Designing a minibinder for the strands of peptide deformylase

How can a helical protein hold on to a patch made mostly of β-strands? This site on peptide deformylase, the enzyme that removes the formyl group from newly made bacterial proteins, mixes oily leucines, glycines with no side chain to grasp, and positively charged lysines and arginine. A binder must cover the nonpolar surface while finding partners for any polar groups it takes away from water.

Target: MIKELVHDETLLSRPCAAATAQDADVAQDLLDTLVSIDSAACLAANQIGAEKAIIAYLDEKENPQIMYNPKLLLGLGAFKTEEGCLTRDEVSVVTRYQRIKVAYDEMVDGALVPRKKDLTDWTAQIVQHMIDHCKGKLV

Starting binder, 94 residues: SVLDSLSDYNRRMMEAFFRDFRQSFRNFAEDIREEYGDRLSKAQIRAKAEDMYGDMLVWLNELIRALGLRGQRRALQREMRSKFERYLRDFLNQ

This is the structural model for those sequences.
């Protein structure tokens, strides 16, 4: 289901709880909402009012992807940049890595299965941005 | 250290790599505490840290190859292992 975006910084600044296999409907709402917004490349579950560590993003082929419990393991090629966000008017100055390894869970047959993935460039940047949202960082 | 023997460009590239490695270890340590608190044994923490180290070692070897530093490979790998062991020891003793 498509959800309204949350702009309340008190809610957005709370660290999210770990996601479980019972959160599949949150992930579906996140996907539906992401693809409904023509200008959006990524969305975190707390931006639709669910305080769960789940993100959605468009990959390099613009296919929607879900990560449960995403965690930055490694980063290389730090640079500073400005980022905007769908739920804030202000840009943020952040440090991002050009190349990352991210750990996450994938939903497979009703269970969360741990995965790792290497990401680069724009995709790496938006996933790092989403991980910050999961931590309650206002970026 | 082996870094002092490199050209200025190669030394800067390796310093940036080791800076990013230090930060990656800090992220690892923070994640261990957030996810597990004090529930993991030192051996379990080391096993997870060794997995992270192995992944980052692949990136070191790629950089060594790109910079033409094959002659310094073992020294650079020893430097990385030395830093890793210090970071892990400091974390386990907190």
């Amino acid at each position: 289901m498509i959800k309204e975006l949350v702009h309340d910084e008190t809610l957005l600044s709370r660290p999210c709880a770990a996601a479980t296999a019972q959160d599949a409907d949150v992930a579906q709402d996140l996907l539906d909402t992401l693809v409904s917004i023509d200008s959006a490349a990524c969305l975190a579950a707390n931006q639709i009012g669910a305080e769960k560590a789940i993100i959605a993003y468009l990959d390099e082929k613009e296919n929607p992807q879900i990560m449960y419990n995403p965690k930055l393991l490694l980063g290389l090629g730090a640079f500073k940049t400005e980022e905007g966000c769908l739920t804030r008017d202000e840009v943020s100055v952040v440090t991002r890595y050009q190349r990352i390894k991210v750990a996450y869970d994938e939903m497979v047959d009703g269970a969360l299965v741990p995965r790792k993935k290497d990401l680069t460039d724009w995709t790496a940047q938006i996933v790092q941005h989403m991980i910050d949202h999961c931590k309650g960082k206002l970026v | 250290s082996v870094l002092d023997s490199l050209s200025d460009y190669n030394r800067r590239m390796m310093e940036a790599f080791f800076r990013d490695f230090r930060q990656s270890f800090r992220n690892f340590a923070e994640d261990i505490r957030e996810e597990y608190g004090d529930r993991l044994s030192k051996a379990q923490i080391r096993a997870k840290a060794e997995d992270m180290y192995g992944d980052m070692l692949v990136w070191l070897n790629e950089l060594i190859r790109a910079l033409g530093l094959r002659g310094q490979r073992r020294a650079l790998q020893r430097e990385m292992r030395s830093k890793f062991e210090r970071y892990l020891r400091d974390f386990l003793n907190q």

All structures and effects here are computed, by comparing predicted interfaces, and none is measured. Replacements are always in the binder, and each variant is compared with the parent sequence, meaning the best design so far.

1. Problem: Ser24, in the binder's first helix, rests against target Leu74 and hydrogen-bonds to the backbone of target Gly75. Does S24N affect binding? Solution: It seems to: predicted binding improves, and S24N enters the parent sequence. Asn24 makes the same contacts, so they do not explain the gain. Its longer amide side chain may reach the backbone with better geometry.

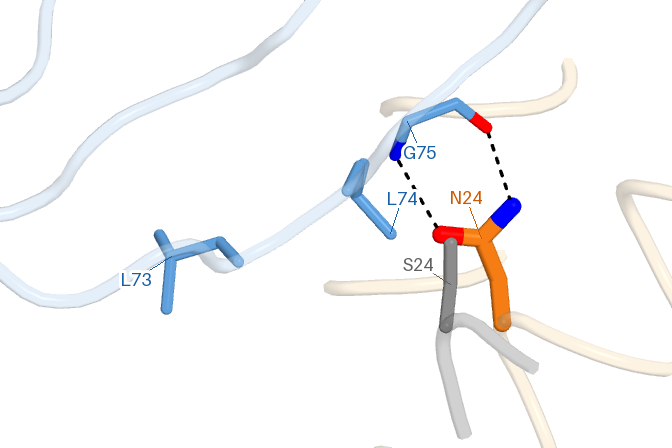
S24N beside target Leu73, Leu74 and Gly75, with the old side chain gray, the new one orange and target residues blue. The close-ups each come from a single predicted structure, whose polar contacts are dashed; a bond that most other predictions lack is treated as absent in the text.

2. Problem: Arg73, in the binder's third helix, has no lasting contact with the target. Is the R73K variant a weaker or stronger partner? Solution: Apparently neither, in the prediction, and the parent sequence stands. The lysine also stays clear of the target and preserves the positive charge, so there is probably little for the interface to register.

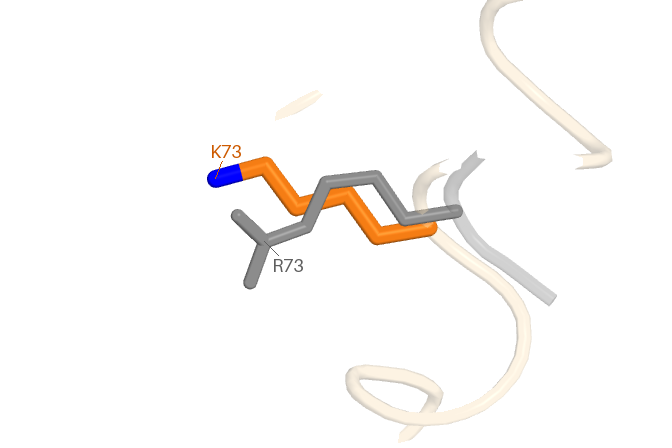
R73K, with no target residue near enough to draw.

3. Problem: Binder Met14, Arg65 and Glu79 lie in the first, second and third helices, and none steadily touches the target. Could M14I, R65E and E79L together cost the binder some grip? Solution: No, the modelled grip stays about as before, and the replacements are not kept. The new side chains make no steady contacts either, which likely explains why even a charge reversal is tolerated in this set.

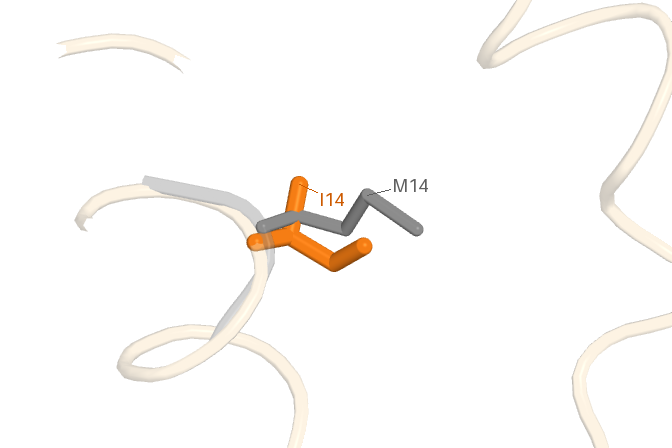
M14I, with no target residue in close range.

4. Problem: Binder Asp51 and Leu63 in the second helix, and Arg70 in a loop, all lack a steady partner on the target. Is combining D51E, L63E and R70E a good or bad idea for binding? Solution: A good idea, as predicted affinity rises, and all three join the parent sequence. Glu51, one carbon longer than aspartate, forms a salt bridge with target Lys116, while Glu63 and Glu70 make no steady contact. The new bridge could help, as could a more negative binder facing a positive site, but this variant cannot apportion the credit.

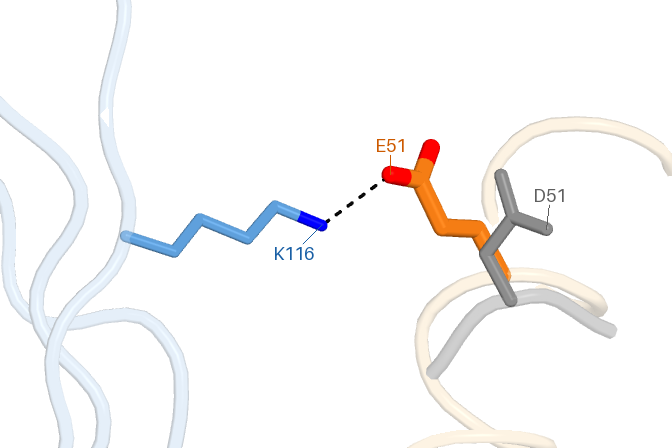
D51E and target Lys116.

5. Problem: Binder Asn24 touches target Leu74 and Gly75. In the second helix, Trp59 lies across target Leu74, Gly75, Leu76, Arg99, Ile100 and Lys101, and Glu62 pairs with target Arg99. With N24L, W59Q and E62Q, does the binder become less sticky? Solution: Yes, far less sticky by prediction, and the variant is dropped. No reliable bound arrangement emerges, so new contacts cannot be read. The variant gives up a hydrogen-bonding amide, a broad aromatic ring and a charge at once, and any of these losses might contribute.

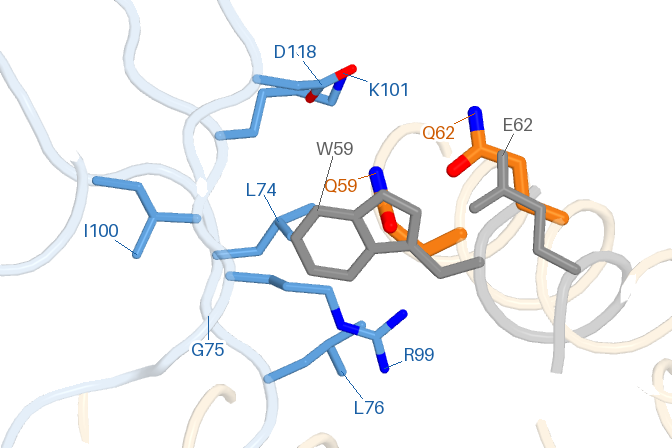
W59Q and E62Q with target Leu74, Gly75, Leu76, Arg99, Ile100, Lys101 and Asp118.

6. Problem: Asp20, in the binder's first helix, leans on target Leu76 and hydrogen-bonds to the backbone of target Gly77. Does D20I change how the binder binds? Solution: It seems to: predicted binding weakens sharply, so Asp20 stays. Isoleucine still touches Leu76, but the hydrogen bond is gone. A hydrocarbon side chain cannot satisfy a backbone polar group, and nonpolar contact apparently does not compensate.

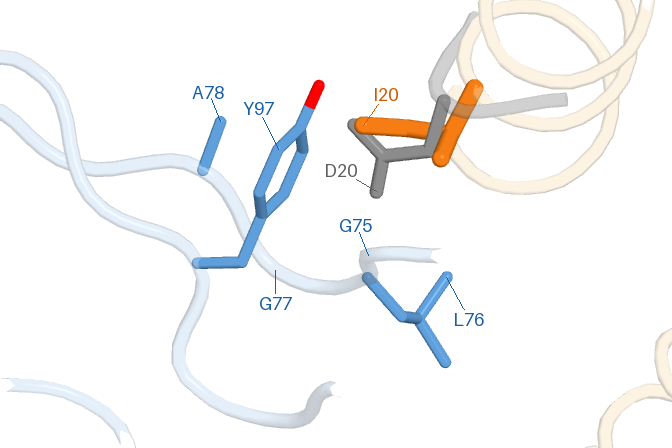
D20I near target Gly75, Leu76, Gly77, Ala78 and Tyr97.

7. Problem: Binder Glu62 forms a salt bridge with target Arg99. With E62Q alone, is the binder a weaker or stronger partner? Solution: Neither, the prediction suggests, and Glu62 is retained. Gln62 hydrogen-bonds to the same arginine, so a neutral polar partner appears sufficient. This points to N24L, W59Q or both as the likelier cause of the loss in variant 5.

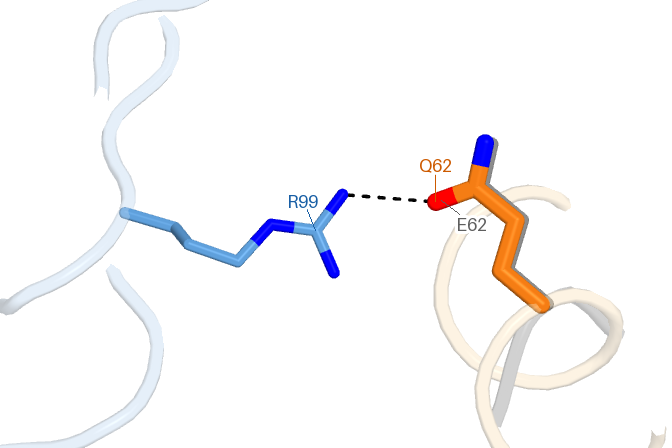
E62Q and target Arg99.

8. Problem: Along the binder's first helix, Phe17 and Asp20 touch target Leu76, Asp20 bonds to the target's Gly77 backbone, and Glu35 pairs with target Lys71. Could F17M, D20W and E35M loosen the grip? Solution: Yes, the predicted grip loosens greatly, and the parent sequence is unchanged. The model cannot place this binder with confidence. Replacing Asp20 with a bulky ring may be enough, given variant 6, though losing the phenylalanine and the Glu35 charge could add to the damage.

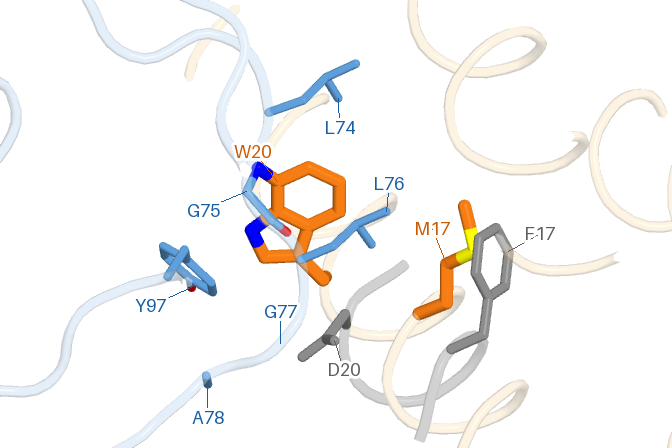
D20W and F17M with target Leu74, Gly75, Leu76, Gly77, Ala78 and Tyr97.

9. Problem: Binder Glu51 makes a salt bridge with target Lys116. Is E51D, which restores the starting residue, a good or bad idea? Solution: Neither, really: computed binding holds about steady, and Glu51 remains. The shorter aspartate loses the bridge, which therefore seems to be worth little by itself. The gain in variant 4 may owe more to L63E or R70E, perhaps through overall charge, although neither is tested alone.

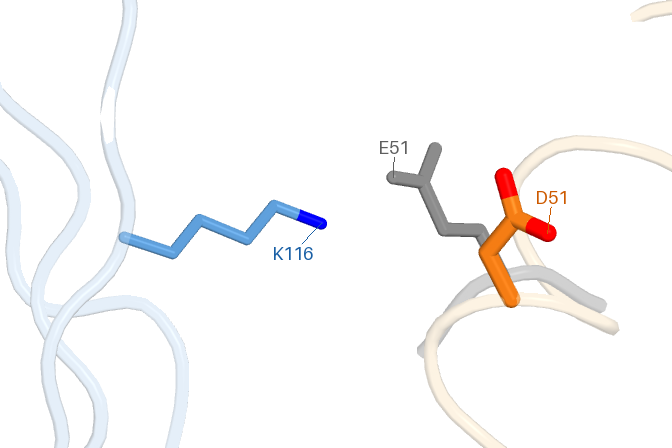
E51D and target Lys116.

10. Problem: Binder Asp20 meets target Leu76 and Gly77, Glu51 pairs with target Lys116, and Trp59 spans the target's Leu74–Leu76 and Arg99–Lys101 strands. Do D20T, E51Q and W59N make the binder less sticky? Solution: Yes, it is expected to be much less sticky, and none is adopted. No trustworthy complex is predicted. Since the Lys116 bridge appears dispensable, suspicion falls on the missing Asp20 carboxylate and on an asparagine too small to cover the tryptophan's footprint.

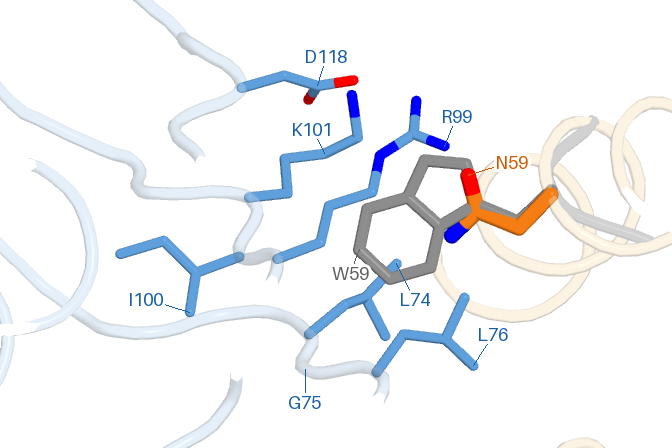
W59N laid onto the earlier design's pose, with target Leu74, Gly75, Leu76, Arg99, Ile100, Lys101 and Asp118.

11. Problem: Binder Phe17 sits against target Leu76, Asn24 against target Leu74 and Gly75, and Trp59 across both strands. Do F17T, N24H and W59E affect binding? Solution: They seem to: modelled binding falls steeply, and the variant is set aside. Its position on the target is uncertain. Removing two aromatic side chains plausibly strips cover from the target's leucines, and histidine may not bond as asparagine does, but these effects cannot be separated.

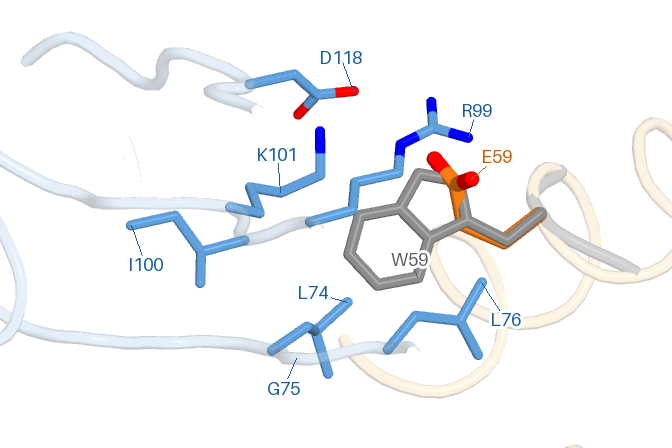
W59E superimposed on the earlier design's pose, with target Leu74, Gly75, Leu76, Arg99, Ile100, Lys101 and Asp118.

12. Problem: Binder Phe17 contacts target Leu76, Glu35 pairs with target Lys71, and Met52, in the second helix, contacts target Leu74. Do F17H, E35Y and M52D give a weaker or stronger partner? Solution: A weaker one, according to the prediction, so the parent sequence stands. His17 and Asp52 still touch their leucines, but Tyr35 has no steady contact. Polar groups against oily side chains and a lost salt bridge are both plausible costs.

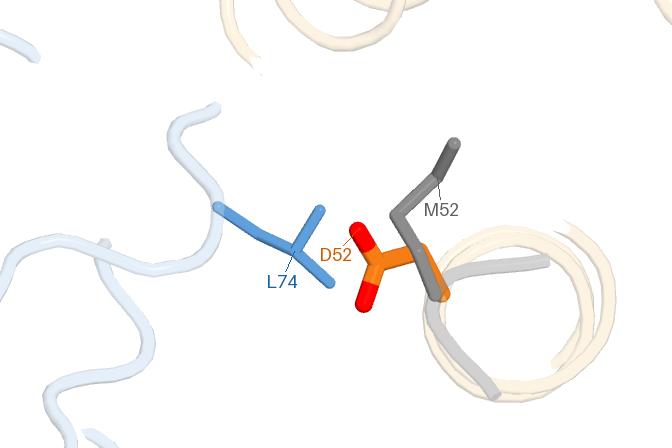
M52D and target Leu74.

13. Problem: Binder Asn24 touches target Leu74 and bonds to the target's Gly75 backbone. Could going back to serine, N24S, cost some grip? Solution: Yes, the computed grip loosens, and Asn24 is kept. Serine preserves both local contacts, yet elsewhere binder Asp31 loses a salt bridge with target Lys71, and binder Asp55 loses contact with target Leu74. Asparagine may therefore help seat the whole binder, in keeping with variant 1.

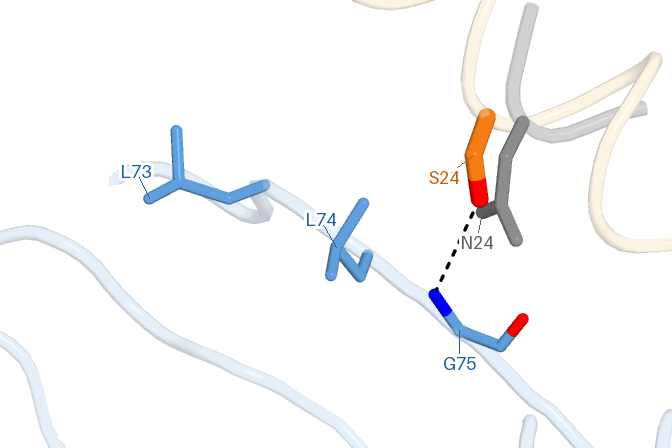
N24S beside target Leu73, Leu74 and Gly75.

14. Problem: Binder Asp20 touches target Leu76 and bonds to the target's Gly77 backbone. Is the small, polar replacement D20S a good or bad idea? Solution: A bad idea, as predicted binding drops a long way, and Asp20 stays. Serine, like isoleucine, keeps the Leu76 contact and loses the hydrogen bond. Polarity alone seems insufficient: the position probably needs the reach or charge of a carboxylate.

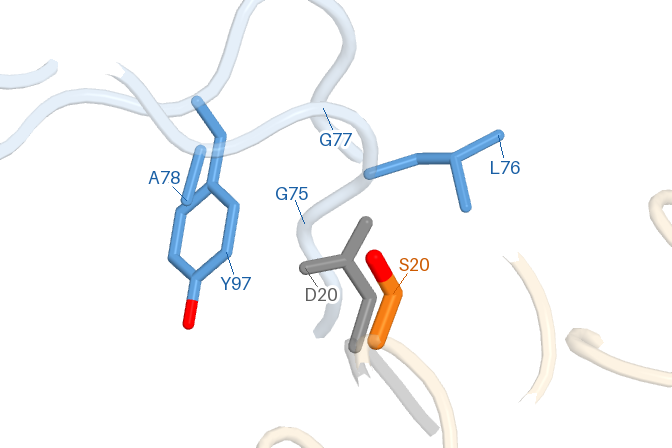
D20S near target Gly75, Leu76, Gly77, Ala78 and Tyr97.

15. Problem: Tyr36, in the binder's first helix, makes no persistent target contact. With Y36E, does the binder become less sticky? Solution: No, it is predicted to be about equally sticky, and the replacement is not carried forward. Glu36 finds no target partner either. Extra negative charge evidently does not help at every position, which limits the charge explanation for variant 4.

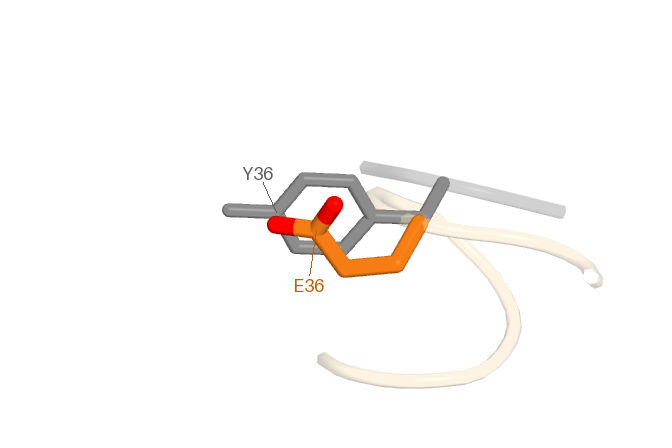
Y36E, with no target residue close enough to show.

16. Problem: Binder Asp20 meets target Leu76 and Gly77, Met56 in the second helix touches target Leu74, and Trp59 covers both strands. Do D20L, M56L and W59Q alter binding? Solution: They appear to: predicted binding is far weaker, and the variant is discarded. The model settles on no dependable complex. Leucine cannot supply the Asp20 hydrogen bond and glutamine lacks the tryptophan's flat surface, so the milder M56L cannot be judged here.

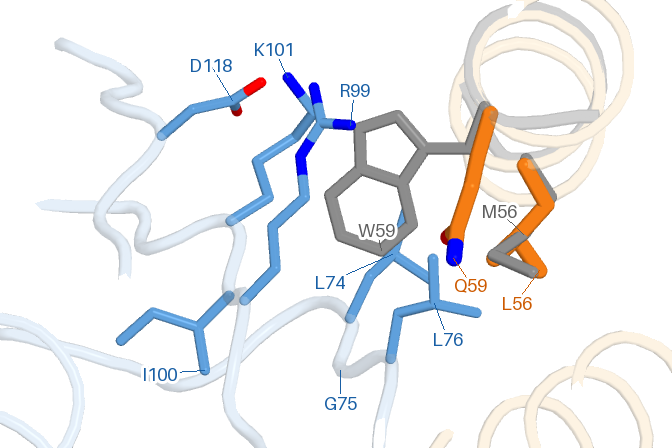
W59Q and M56L laid onto the earlier design's pose, with target Leu74, Gly75, Leu76, Arg99, Ile100, Lys101 and Asp118.

17. Problem: Asp31, in the binder's first helix, lies against target Lys71 and forms a salt bridge with it. Is the D31S variant a weaker or stronger partner? Solution: Apparently neither, as modelled, and Asp31 remains. Ser31 hydrogen-bonds to Lys71 instead, and binder Glu35 is still available to balance that charge. As at position 62, a neutral polar contact seems enough.

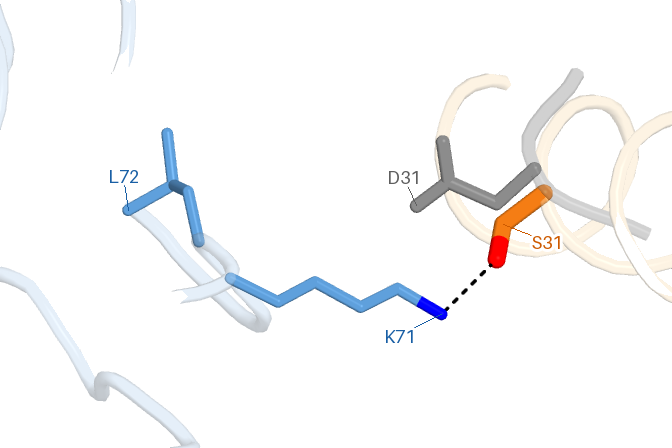
D31S with target Lys71 and Leu72.

The best design overall is variant 4, carrying S24N, D51E, L63E and R70E. Its interface is modelled with confidence, and it is predicted to bind far better than the starting binder.

Final binder: SVLDSLSDYNRRMMEAFFRDFRQNFRNFAEDIREEYGDRLSKAQIRAKAEEMYGDMLVWLNEEIRALGLEGQRRALQREMRSKFERYLRDFLNQ

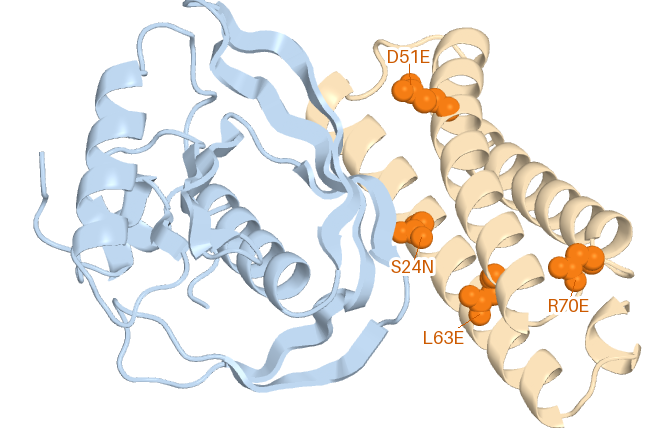
The final complex, with the target pale blue, the binder pale orange and side chains that differ from the start as orange spheres.

What does this target want from a binder? The predictions most clearly favor polar side chains matched to its backbone: aspartate at binder position 20 for target Gly77, and asparagine at 24 for target Gly75. They disfavor isoleucine or serine at 20 and, less strongly, serine at 24.

They also favor nonpolar cover for target Leu74 and Leu76, supplied by binder Phe17, Met52, Met56 and Trp59, whose ring reaches the neighboring strand as well. Every variant lacking Trp59 fares far worse, though each has other replacements too. Avoiding smaller polar or charged residues in this cluster is thus a reasonable inference, with no single position tested alone.

Around these contacts, the favored design sets acidic side chains against target Lys71, Arg99 and Lys116. The salt bridges from binder positions 31, 62 and 51 can each be given up with little predicted cost, while that from Glu35 is never tested alone. Glu63 and Glu70 are worth retaining as part of a favorable set, although neither has a steady contact with the target.